Fitting an antibody to Bacillus subtilis YunG

This site on YunG, an uncharacterized Bacillus subtilis protein, mixes oily side chains with exposed backbone and polar groups. An antibody has to cover the oily surface without stranding those groups, which need new hydrogen-bond partners once water is pushed aside. All structures and binding outcomes here are computed predictions, not laboratory measurements.

The target sequence: MEHVKYILKQSWSRHSSSKWTEECPSCGQCGVTALVIQDHFGGTIFKTRVDESWHFYNSINGVVYDFTSEQFQAPIEYQHIPSSREEAFLDTNEEQYQHLREAFSRHMNSISEET

The starting antibody Fv: VH: QVQLVQSGAEVKKPGSSVKVSCKASGYNILTHRIEWVRQAPGQGLEWMGIIVPIFDNADYNQRFKGRVTITADESTSTAYMELSSLRSEDTAVYYCARNRPTPTIYFGLWGQGTLVTVSS VL: DIVMTQTPLSLSVTPGQPASISCRSSQSADEGGGANQFHWYLQKPGQSPQLLIYEVSNRDSGVPDRFSGSGSGTDFTLKISRVEAEDVGVYYCMQNVDGLTTFGQGTKLEIK

Predicted starting complex, target first:
């Protein structure tokens, strides 16, 4: 859990979402993050309604993970509505997705370097 | 070289437990999912379960739920599969395998296998 | 429960001849999102299984192009255009649906 949060903070940028700031690195990142997390760890993508938008997050071995929850000022309601890669991809584009995927992979690989 | 190195063969009595280790050599176990598959003599492959080590999060084939525990140790880069209440039909070669970081489930790297023989 | 049925269970082939192995699932592998969860492995005598084909039709690195995979829905096929002596072993299909991984019972390929 903590390792993945740290790696994501190192990987998020304005190149993975135009809403990124130093104060809110997870802002606008939910769709692209759900895709990259599924790439590495499998599981399914869930969605829930937040205001007028869909919020995407992950279920891995039946356990729910929302890595972009810090973008919200208050706790949100998780409806666990099944979603898909296609639906989450509507919330991003190929350039942003590839950028986060490559950055996440680089930081994951630095964990596997031998000392 | 990247490989999964398993513990050696074991001979066990019915009713006992076995714990097979699977060491991630040449990479850090936290970076990939690990699955366990067994093969009884002359039989096909049977999936046992999966762990996502970075989340310490395991799931199991219901056929084994209650008898199998899959764990990982970050400090030694090693996964473990423990099967309890052994019976003669648990005699098999036990494999660990590593998934690729893709949304689909398939096993790109396999350990060498560990023969567990259950006999009186 | 998902049942994966391979046919034939045993295959004896003259070197240079084609071989075809079918795998039928009792439940469709096509889940929302479109990704097929159908894969093929080869277990050579005395060895661990090795990946041959992932996601229906993609050859793994180092797998010769004489191997090809195809199929959809519940019916999938592995073809070897020209069998060689090194292809001897047991072939397994595999499916993952709703977190359950299921293997076919295996097809033993021998040289005639």
């Amino acid at each position: 859990m903590e390792h993945v949060k740290y790696i994501l903070k190192q990987s998020w940028s304005r190149h993975s979402s135009s809403k990124w700031t130093e104060e809110c690195p997870s802002c606008g990142q939910c769709g692209v993050t759900a895709l990259v997390i599924q790439d590495h760890f499998g599981g399914t993508i869930f969605k829930t309604r937040v205001d007028e938008s869909w919020h995407f997050y992950n279920s891995i071995n039946g356990v729910v993970y929302d890595f972009t929850s810090e973008q919200f000022q208050a706790p949100i309601e998780y409806q666990h509505i099944p979603s898909s890669r296609e639906e989450a991809f509507l919330d991003t584009n190929e350039e942003q997705y590839q950028h986060l995927r490559e950055a996440f992979s680089r930081h994951m690989n630095s964990i596997s370097e031998e000392t | 070289q990247v490989q999964l190195v398993q513990s050696g063969a074991e001979v066990k009595k019915p009713g006992s437990s076995v714990k097979v280790s699977c060491k991630a050599s040449g990479y850090n176990i936290l970076t990939h999912r690990i699955e366990w598959v067994r093969q009884a003599p002359g039989q096909g492959l049977e999936w046992m379960g999966i762990i996502v080590p970075i989340f310490d999060n395991a799931d199991y084939n219901q056929r084994f739920k209650g008898r199998v525990t899959i764990t990982a140790d970050e400090s030694t880069s090693t996964a473990y599969m423990e099967l309890s209440s052994l019976r003669s039909e648990d005699t098999a070669v036990y494999y660990c395998a590593r998934n690729r970081p893709t949304p689909t489930i398939y096993f790109g790297l396999w350990g060498q296998g560990t023969l567990v023989t259950v006999s009186s | 429960d998902i049942v994966m049925t391979q046919t034939p269970l045993s295959l004896s082939v003259t070197p240079g001849q084609p071989a075809s192995i079918s795998c039928r699932s009792s439940q469709s592998a096509d889940e929302g999102g479109g990704a097929n969860q159908f894969h093929w492995y080869l277990q050579k005598p005395g060895q661990s299984p090795q990946l041959l084909i992932y996601e229906v039709s993609n050859r793994d690195s180092g797998v010769p192009d004489r191997f090809s995979g195809s199929g959809s829905g519940t019916d999938f096929t592995l073809k070897i255009s020209r069998v060689e002596a090194e292809d001897v072993g047991v072939y397994y299909c595999m499916q993952n649906v709703d977190g359950l991984t299921t293997f076919g019972q295996g097809t033993k390929l021998e040289i005639k």

Numbering is sequential along each chain. Antibody residues are marked heavy or light, and all others belong to YunG. Each round is compared with the parent, the best design so far.

Round 1 makes heavy I54F in CDR-H2, and predicted affinity falls. Isoleucine sits against His3, Val4, Phe41 and Met108, with a backbone hydrogen bond to Met1. Phenylalanine keeps that packing and reaches Ile7, but the bond disappears, as does the contact between heavy Phe55 and Met1. The larger ring may push the loop out of position.

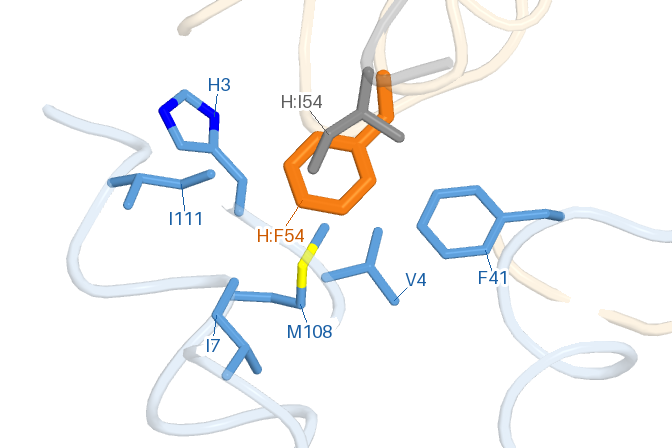
Heavy I54F, with the old side chain gray, the new one orange and target residues, including Val4, Ile7 and Phe41, blue. Here and below, any dashes link polar atoms that lie close in one sampled model; the discussion ignores those that don't recur across predictions.

Round 2, heavy N28H+P103V+G108D, is expected to enhance affinity and becomes the parent. In CDR-H1, heavy His28 trades asparagine's hydrogen bond to Ile111 for a backbone bond to Ser112 and extends to Thr115. In CDR-H3, heavy Val103 meets Gln38 and Arg85 as proline does, while heavy Asp108 makes no lasting contact. Broader coverage by histidine could help, but this round cannot apportion credit.

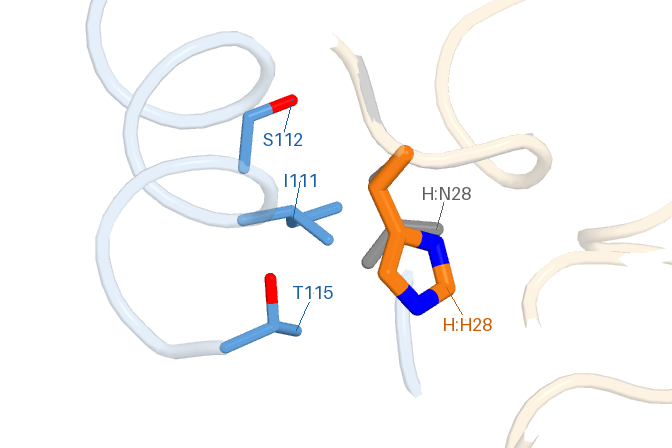
Heavy N28H beside target Ile111, Ser112 and Thr115.

With heavy Y27L+R33F+D59S in round 3, predicted binding is much weaker. In CDR-H1, heavy Phe33 still touches Phe41, but its ring cannot replace arginine's hydrogen bond to that residue's backbone. The shorter heavy Ser59 only grazes Asn61, and heavy His28 loses Ile111 and Ser112, perhaps because its aromatic neighbor is gone.

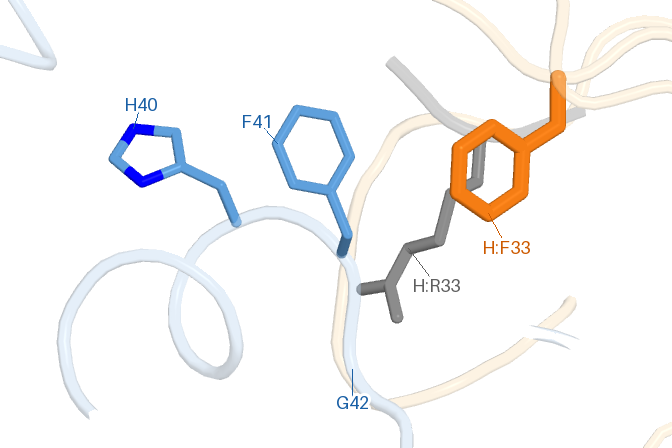
Heavy R33F with target His40, Phe41 and Gly42.

Round 4 tries heavy H28T+I50L+F55I, and predicted affinity falls sharply. Heavy Phe55 in CDR-H2 spans Met1, Val4, Phe41, Ile60, Tyr65 and Phe67, a broad hydrophobic patch suited to a ring. Isoleucine misses Met1 and Phe67, though it adds a backbone bond to Tyr65. Heavy Thr28 also loses Ser112, while heavy Leu50 stays marginal, so the missing ring is a likely but unproven cause.

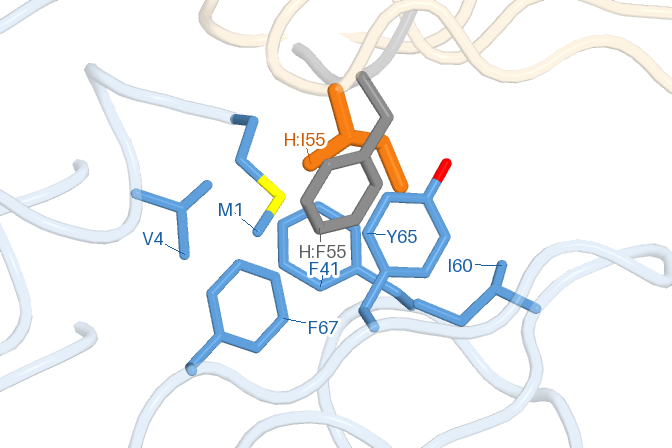
Heavy F55I among target Met1, Val4, Phe41, Ile60, Tyr65 and Phe67.

Heavy Y27L+T31L+A58L, in round 5, is expected to reduce affinity greatly. The parent's heavy Thr31 lies against the helical residues Met108 and Ile111, while the other two positions hardly reach YunG. Leucine might crowd that helix, but the modelled complex is too uncertain to show what happens.

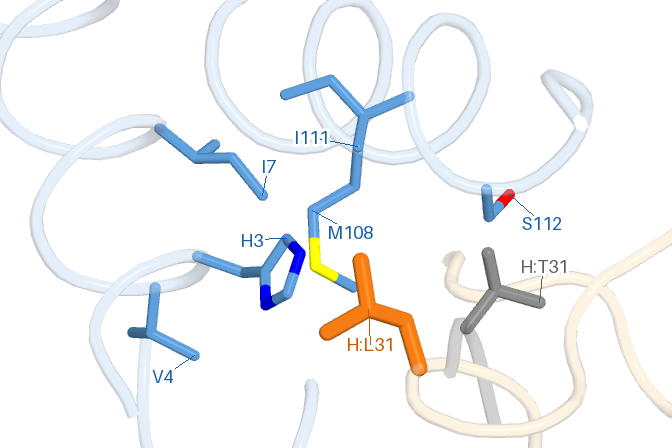
Heavy T31L near target Met108, Ile111 and Ser112.

Round 6 introduces heavy V52T in CDR-H2, and predicted binding is weaker. Threonine keeps valine's contact with Phe41, adds Ile60 and hydrogen-bonds to Asn61, while heavy Val103 loses Gln38. Burying a hydroxyl beside an aromatic ring may cost more than the new bond repays.

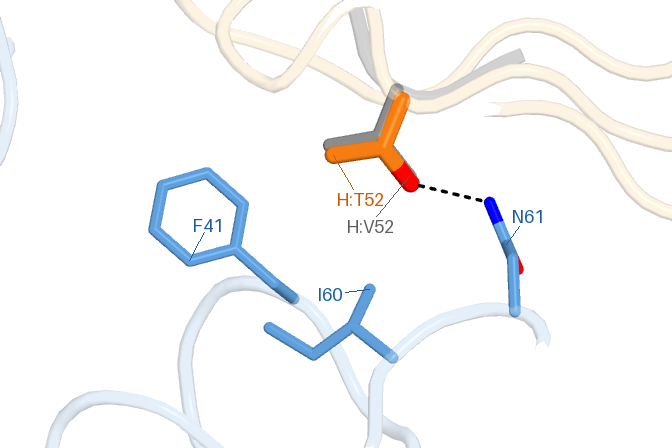
Heavy V52T with target Phe41, Ile60 and Asn61.

In round 7, heavy H28N+R33N+V103P lowers predicted affinity. Heavy Asn28 bonds to Thr115 but gives up Ile111 and the Ser112 bond. Heavy Asn33 preserves arginine's interactions with Phe41, and heavy Pro103 shifts from Gln38 and Arg85 to Asp39 and Arg101. The framework's heavy Glu74 also loses its bond to His3, leaving several possible causes.

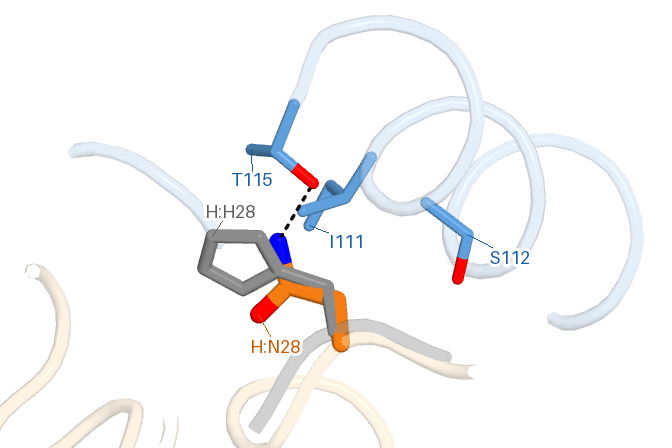
Heavy H28N beside target Ile111, Ser112 and Thr115.

Round 8 combines heavy H28S+A58P with light E31I. Predicted affinity is about unchanged, and the parent stays. Heavy Ser28 loses Thr115 but retains Ile111 and the backbone bond to Ser112, so those contacts do not require a ring. Heavy Pro58 only brushes Asn61, and light residue 31, in CDR-L1, has no stable contact in either form.

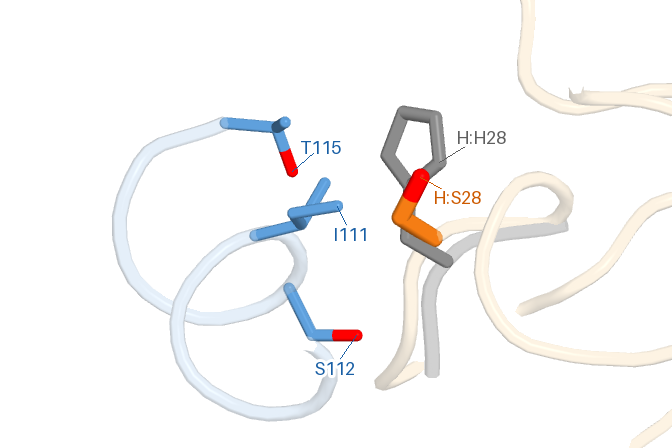
Heavy H28S beside target Ile111, Ser112 and Thr115.

Heavy V103P alone, in round 9, leaves predicted binding much the same and is not kept. Proline holds Arg85 and exchanges Gln38 for Asp39, while heavy Arg33 loses its bond to Phe41. Either compact side chain seems acceptable, which suggests that round 2's gain comes from its other substitutions.

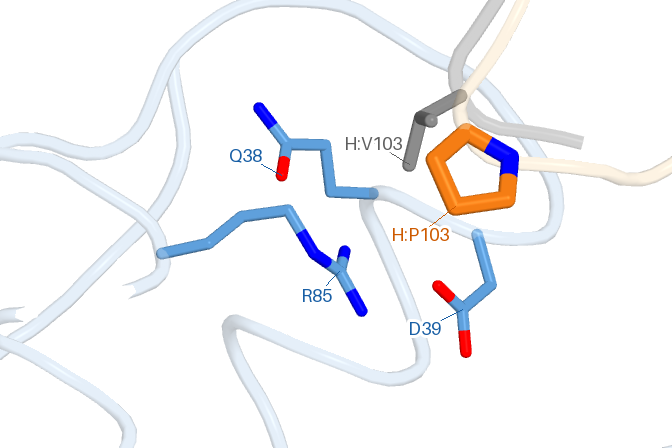
Heavy V103P with target Gln38, Asp39 and Arg85.

Round 10 makes heavy Y27Q in CDR-H1, and predicted affinity falls. Tyrosine scarcely reaches Ser112, whereas glutamine rests against it and heavy Thr31 gains a bond to it. However, heavy His28 loses its own hold on Ser112. The tyrosine may therefore support the loop's shape, consistent with both earlier rounds that place leucine here.

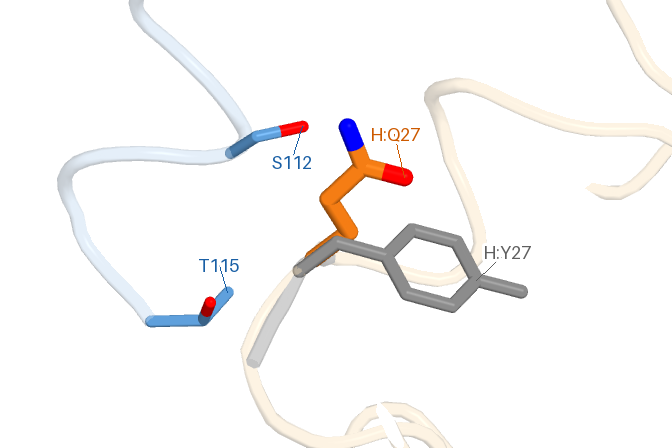
Heavy Y27Q near target Ser112 and Thr115.

Heavy H28N+R33N+T102S gives weaker predicted binding in round 11. Heavy Asn28 no longer reaches Thr115, and heavy Asn33 keeps the Phe41 backbone bond without arginine's packing. Heavy Ser102 in CDR-H3 retains threonine's backbone bond to Asp39. Elsewhere, heavy Leu30 loses Ile111 and heavy Val103 loses Gln38, so small packing losses may add up.

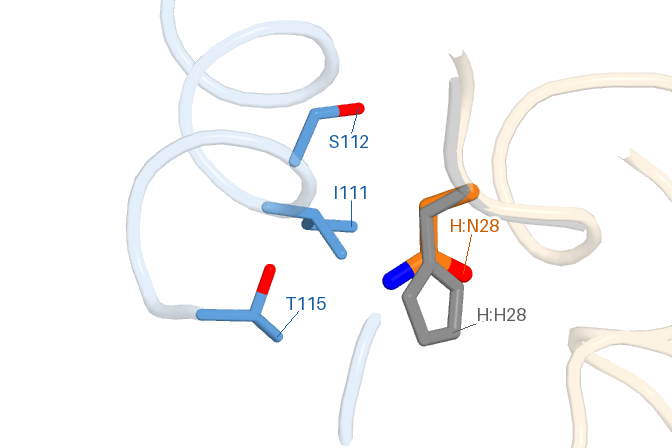
Heavy H28N with target Ile111, Ser112 and Thr115.

Round 12, heavy L30I+R33M+T102H, is expected to reduce affinity. Heavy Ile30 keeps leucine's contacts with His3 and Ile111, and heavy His102 keeps the Asp39 bond. Heavy Met33 touches Phe41 but has no side-chain donor for its backbone. That may contribute, along with lost packing at Ser112 and Gln38, although the same bond vanishes without a clear penalty in round 9.

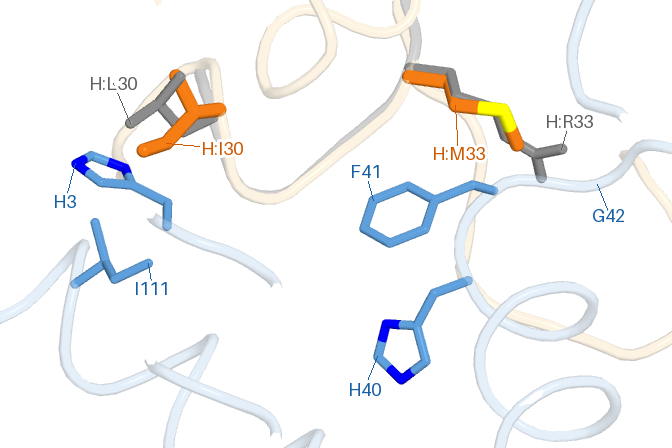
Heavy L30I+R33M near target His3, Phe41 and Ile111.

With heavy R33N+T102S+I105Q in round 13, predicted affinity rises, giving a new parent. Heavy Asn33 and heavy Ser102 maintain the bonds to the Phe41 and Asp39 backbones. In CDR-H3, heavy Gln105 settles against Gly42, where isoleucine has no lasting contact. Round 11 shares the first two substitutions, so the difference points to adding heavy Gln105, retaining heavy His28, or both.

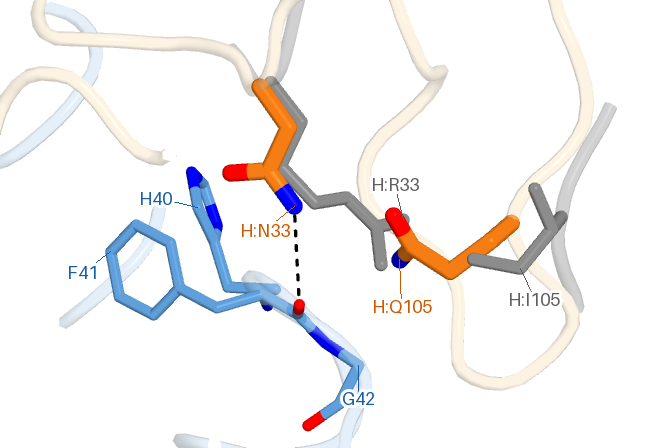
Heavy R33N+I105Q with target His40, Phe41 and Gly42.

Round 14 tests heavy I54F+S102N+V103S, and predicted binding is weaker. As in round 1, phenylalanine gains Ile7 and forfeits the Met1 backbone bond, again suggesting too much bulk. Heavy Asn102 keeps the Asp39 bond, but heavy Ser103 lets go of Gln38 and Arg85, so the ring may not be solely responsible.

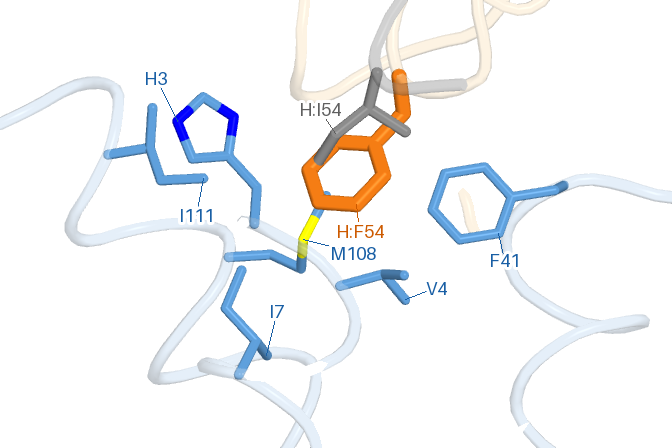
Heavy I54F among target His3, Val4, Ile7, Phe41 and Met108.

In round 15, heavy I50T+N57R+P101Y makes predicted affinity fall steeply. In the parent, heavy Asn57 of CDR-H2 hydrogen-bonds to Asn61, Tyr65 and the Ile60 backbone, heavy Pro101 lies against His40, and heavy Ile50 skims Asn61. Arginine and tyrosine may be too large for these spots, but the variant has no reliable modelled placement to confirm that.

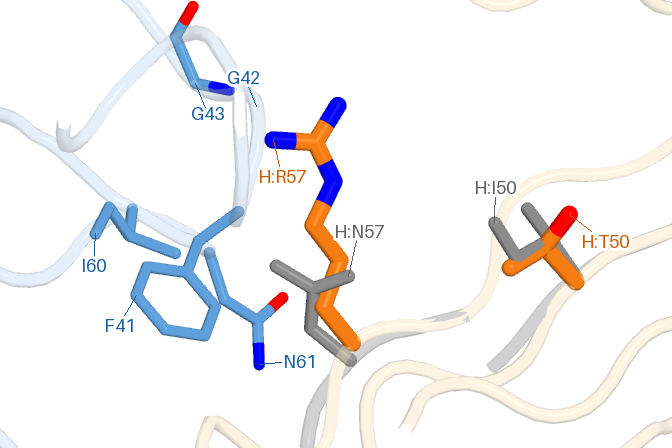
Heavy N57R+I50T near target Phe41, Ile60 and Asn61, with the old binder laid onto the new pose.

Round 16 makes heavy A58P in CDR-H2. Predicted binding is slightly stronger, and the substitution is carried forward. Both residues only brush Asn61, and heavy Asn57 actually loses a hydrogen bond to it, so contacts do not explain the gain. Proline might stiffen the loop, though round 8, which includes it, shows no net benefit.

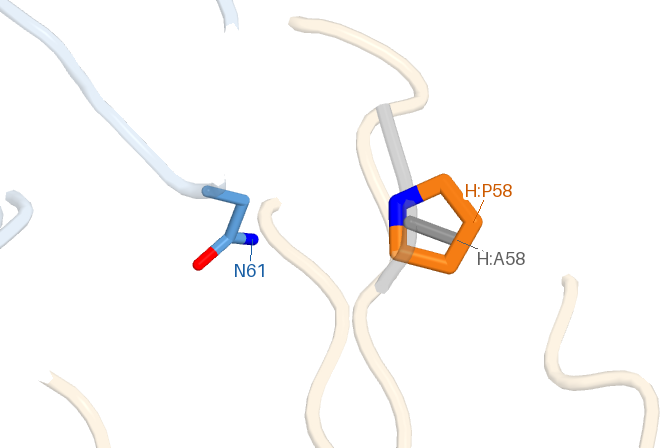
Heavy A58P beside target Asn61.

Heavy T31I+V52I+V103P, in round 17, is expected to reduce affinity. Heavy Ile31 adds Asn109, heavy Ile52 adds Ile60, and heavy Pro103 sits more closely against Asp39 and Arg85. Meanwhile heavy Phe55 loses Ile60, heavy Leu30 loses His3, and heavy His28 loses packing against Ser112. The larger side chains may gain their contacts by displacing neighbors.

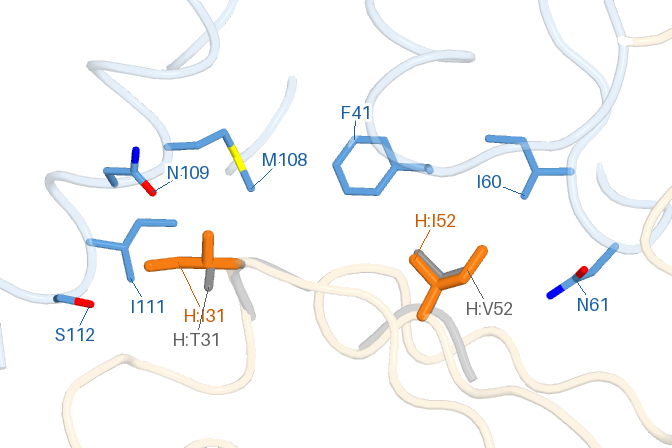
Heavy T31I+V52I with target Phe41, Ile60, Met108, Asn109 and Ile111.

The best design overall comes from round 16. It carries heavy N28H+R33N+A58P+T102S+P103V+I105Q+G108D, and its predicted binding is far stronger than that of the starting antibody.

Its sequence: VH: QVQLVQSGAEVKKPGSSVKVSCKASGYHILTHNIEWVRQAPGQGLEWMGIIVPIFDNPDYNQRFKGRVTITADESTSTAYMELSSLRSEDTAVYYCARNRPSVTQYFDLWGQGTLVTVSS VL: DIVMTQTPLSLSVTPGQPASISCRSSQSADEGGGANQFHWYLQKPGQSPQLLIYEVSNRDSGVPDRFSGSGSGTDFTLKISRVEAEDVGVYYCMQNVDGLTTFGQGTKLEIK

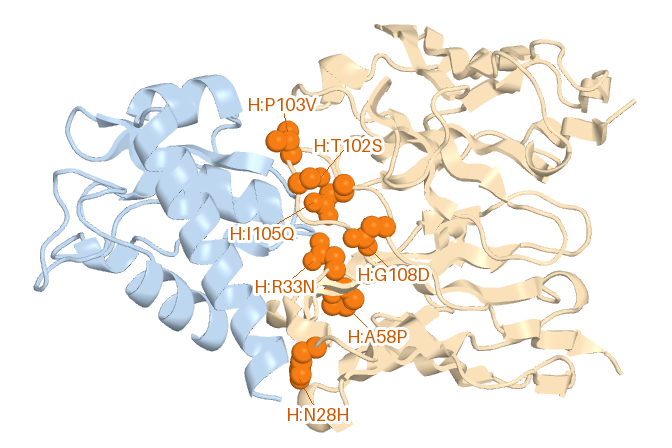
The whole final complex, with the target pale blue, the antibody pale orange and side chains that differ from the start as orange spheres.

Against this site, the predictions favor a closely fitted hydrophobic center in CDR-H2: heavy Val52 on Phe41, branched heavy Ile54 against Val4 and Met108, and aromatic heavy Phe55 reaching from Met1 to Phe67. Around it, they favor partners for exposed target backbone, with short amides at heavy 33 and 57 bonding to Phe41 and Ile60. Heavy 102 meets Asp39 through its own backbone, a bond that survives every side chain tried.

At the rim, the favored designs keep heavy Tyr27, histidine or perhaps serine at heavy 28 against Ile111 and Ser112, and a small threonine at heavy 31. CDR-H3 offers heavy Pro101 to His40 and heavy Gln105 to Gly42, and accepts valine or proline at heavy 103. Single substitutions argue against phenylalanine at heavy 54, a hydroxyl at heavy 52 and glutamine at heavy 27. Combined ones caution, less firmly, against a nonpolar heavy 33, a smaller heavy 55, and added bulk at heavy 31, 57 or 101. Above all, the predictions favor new contacts that leave the neighboring ones in place.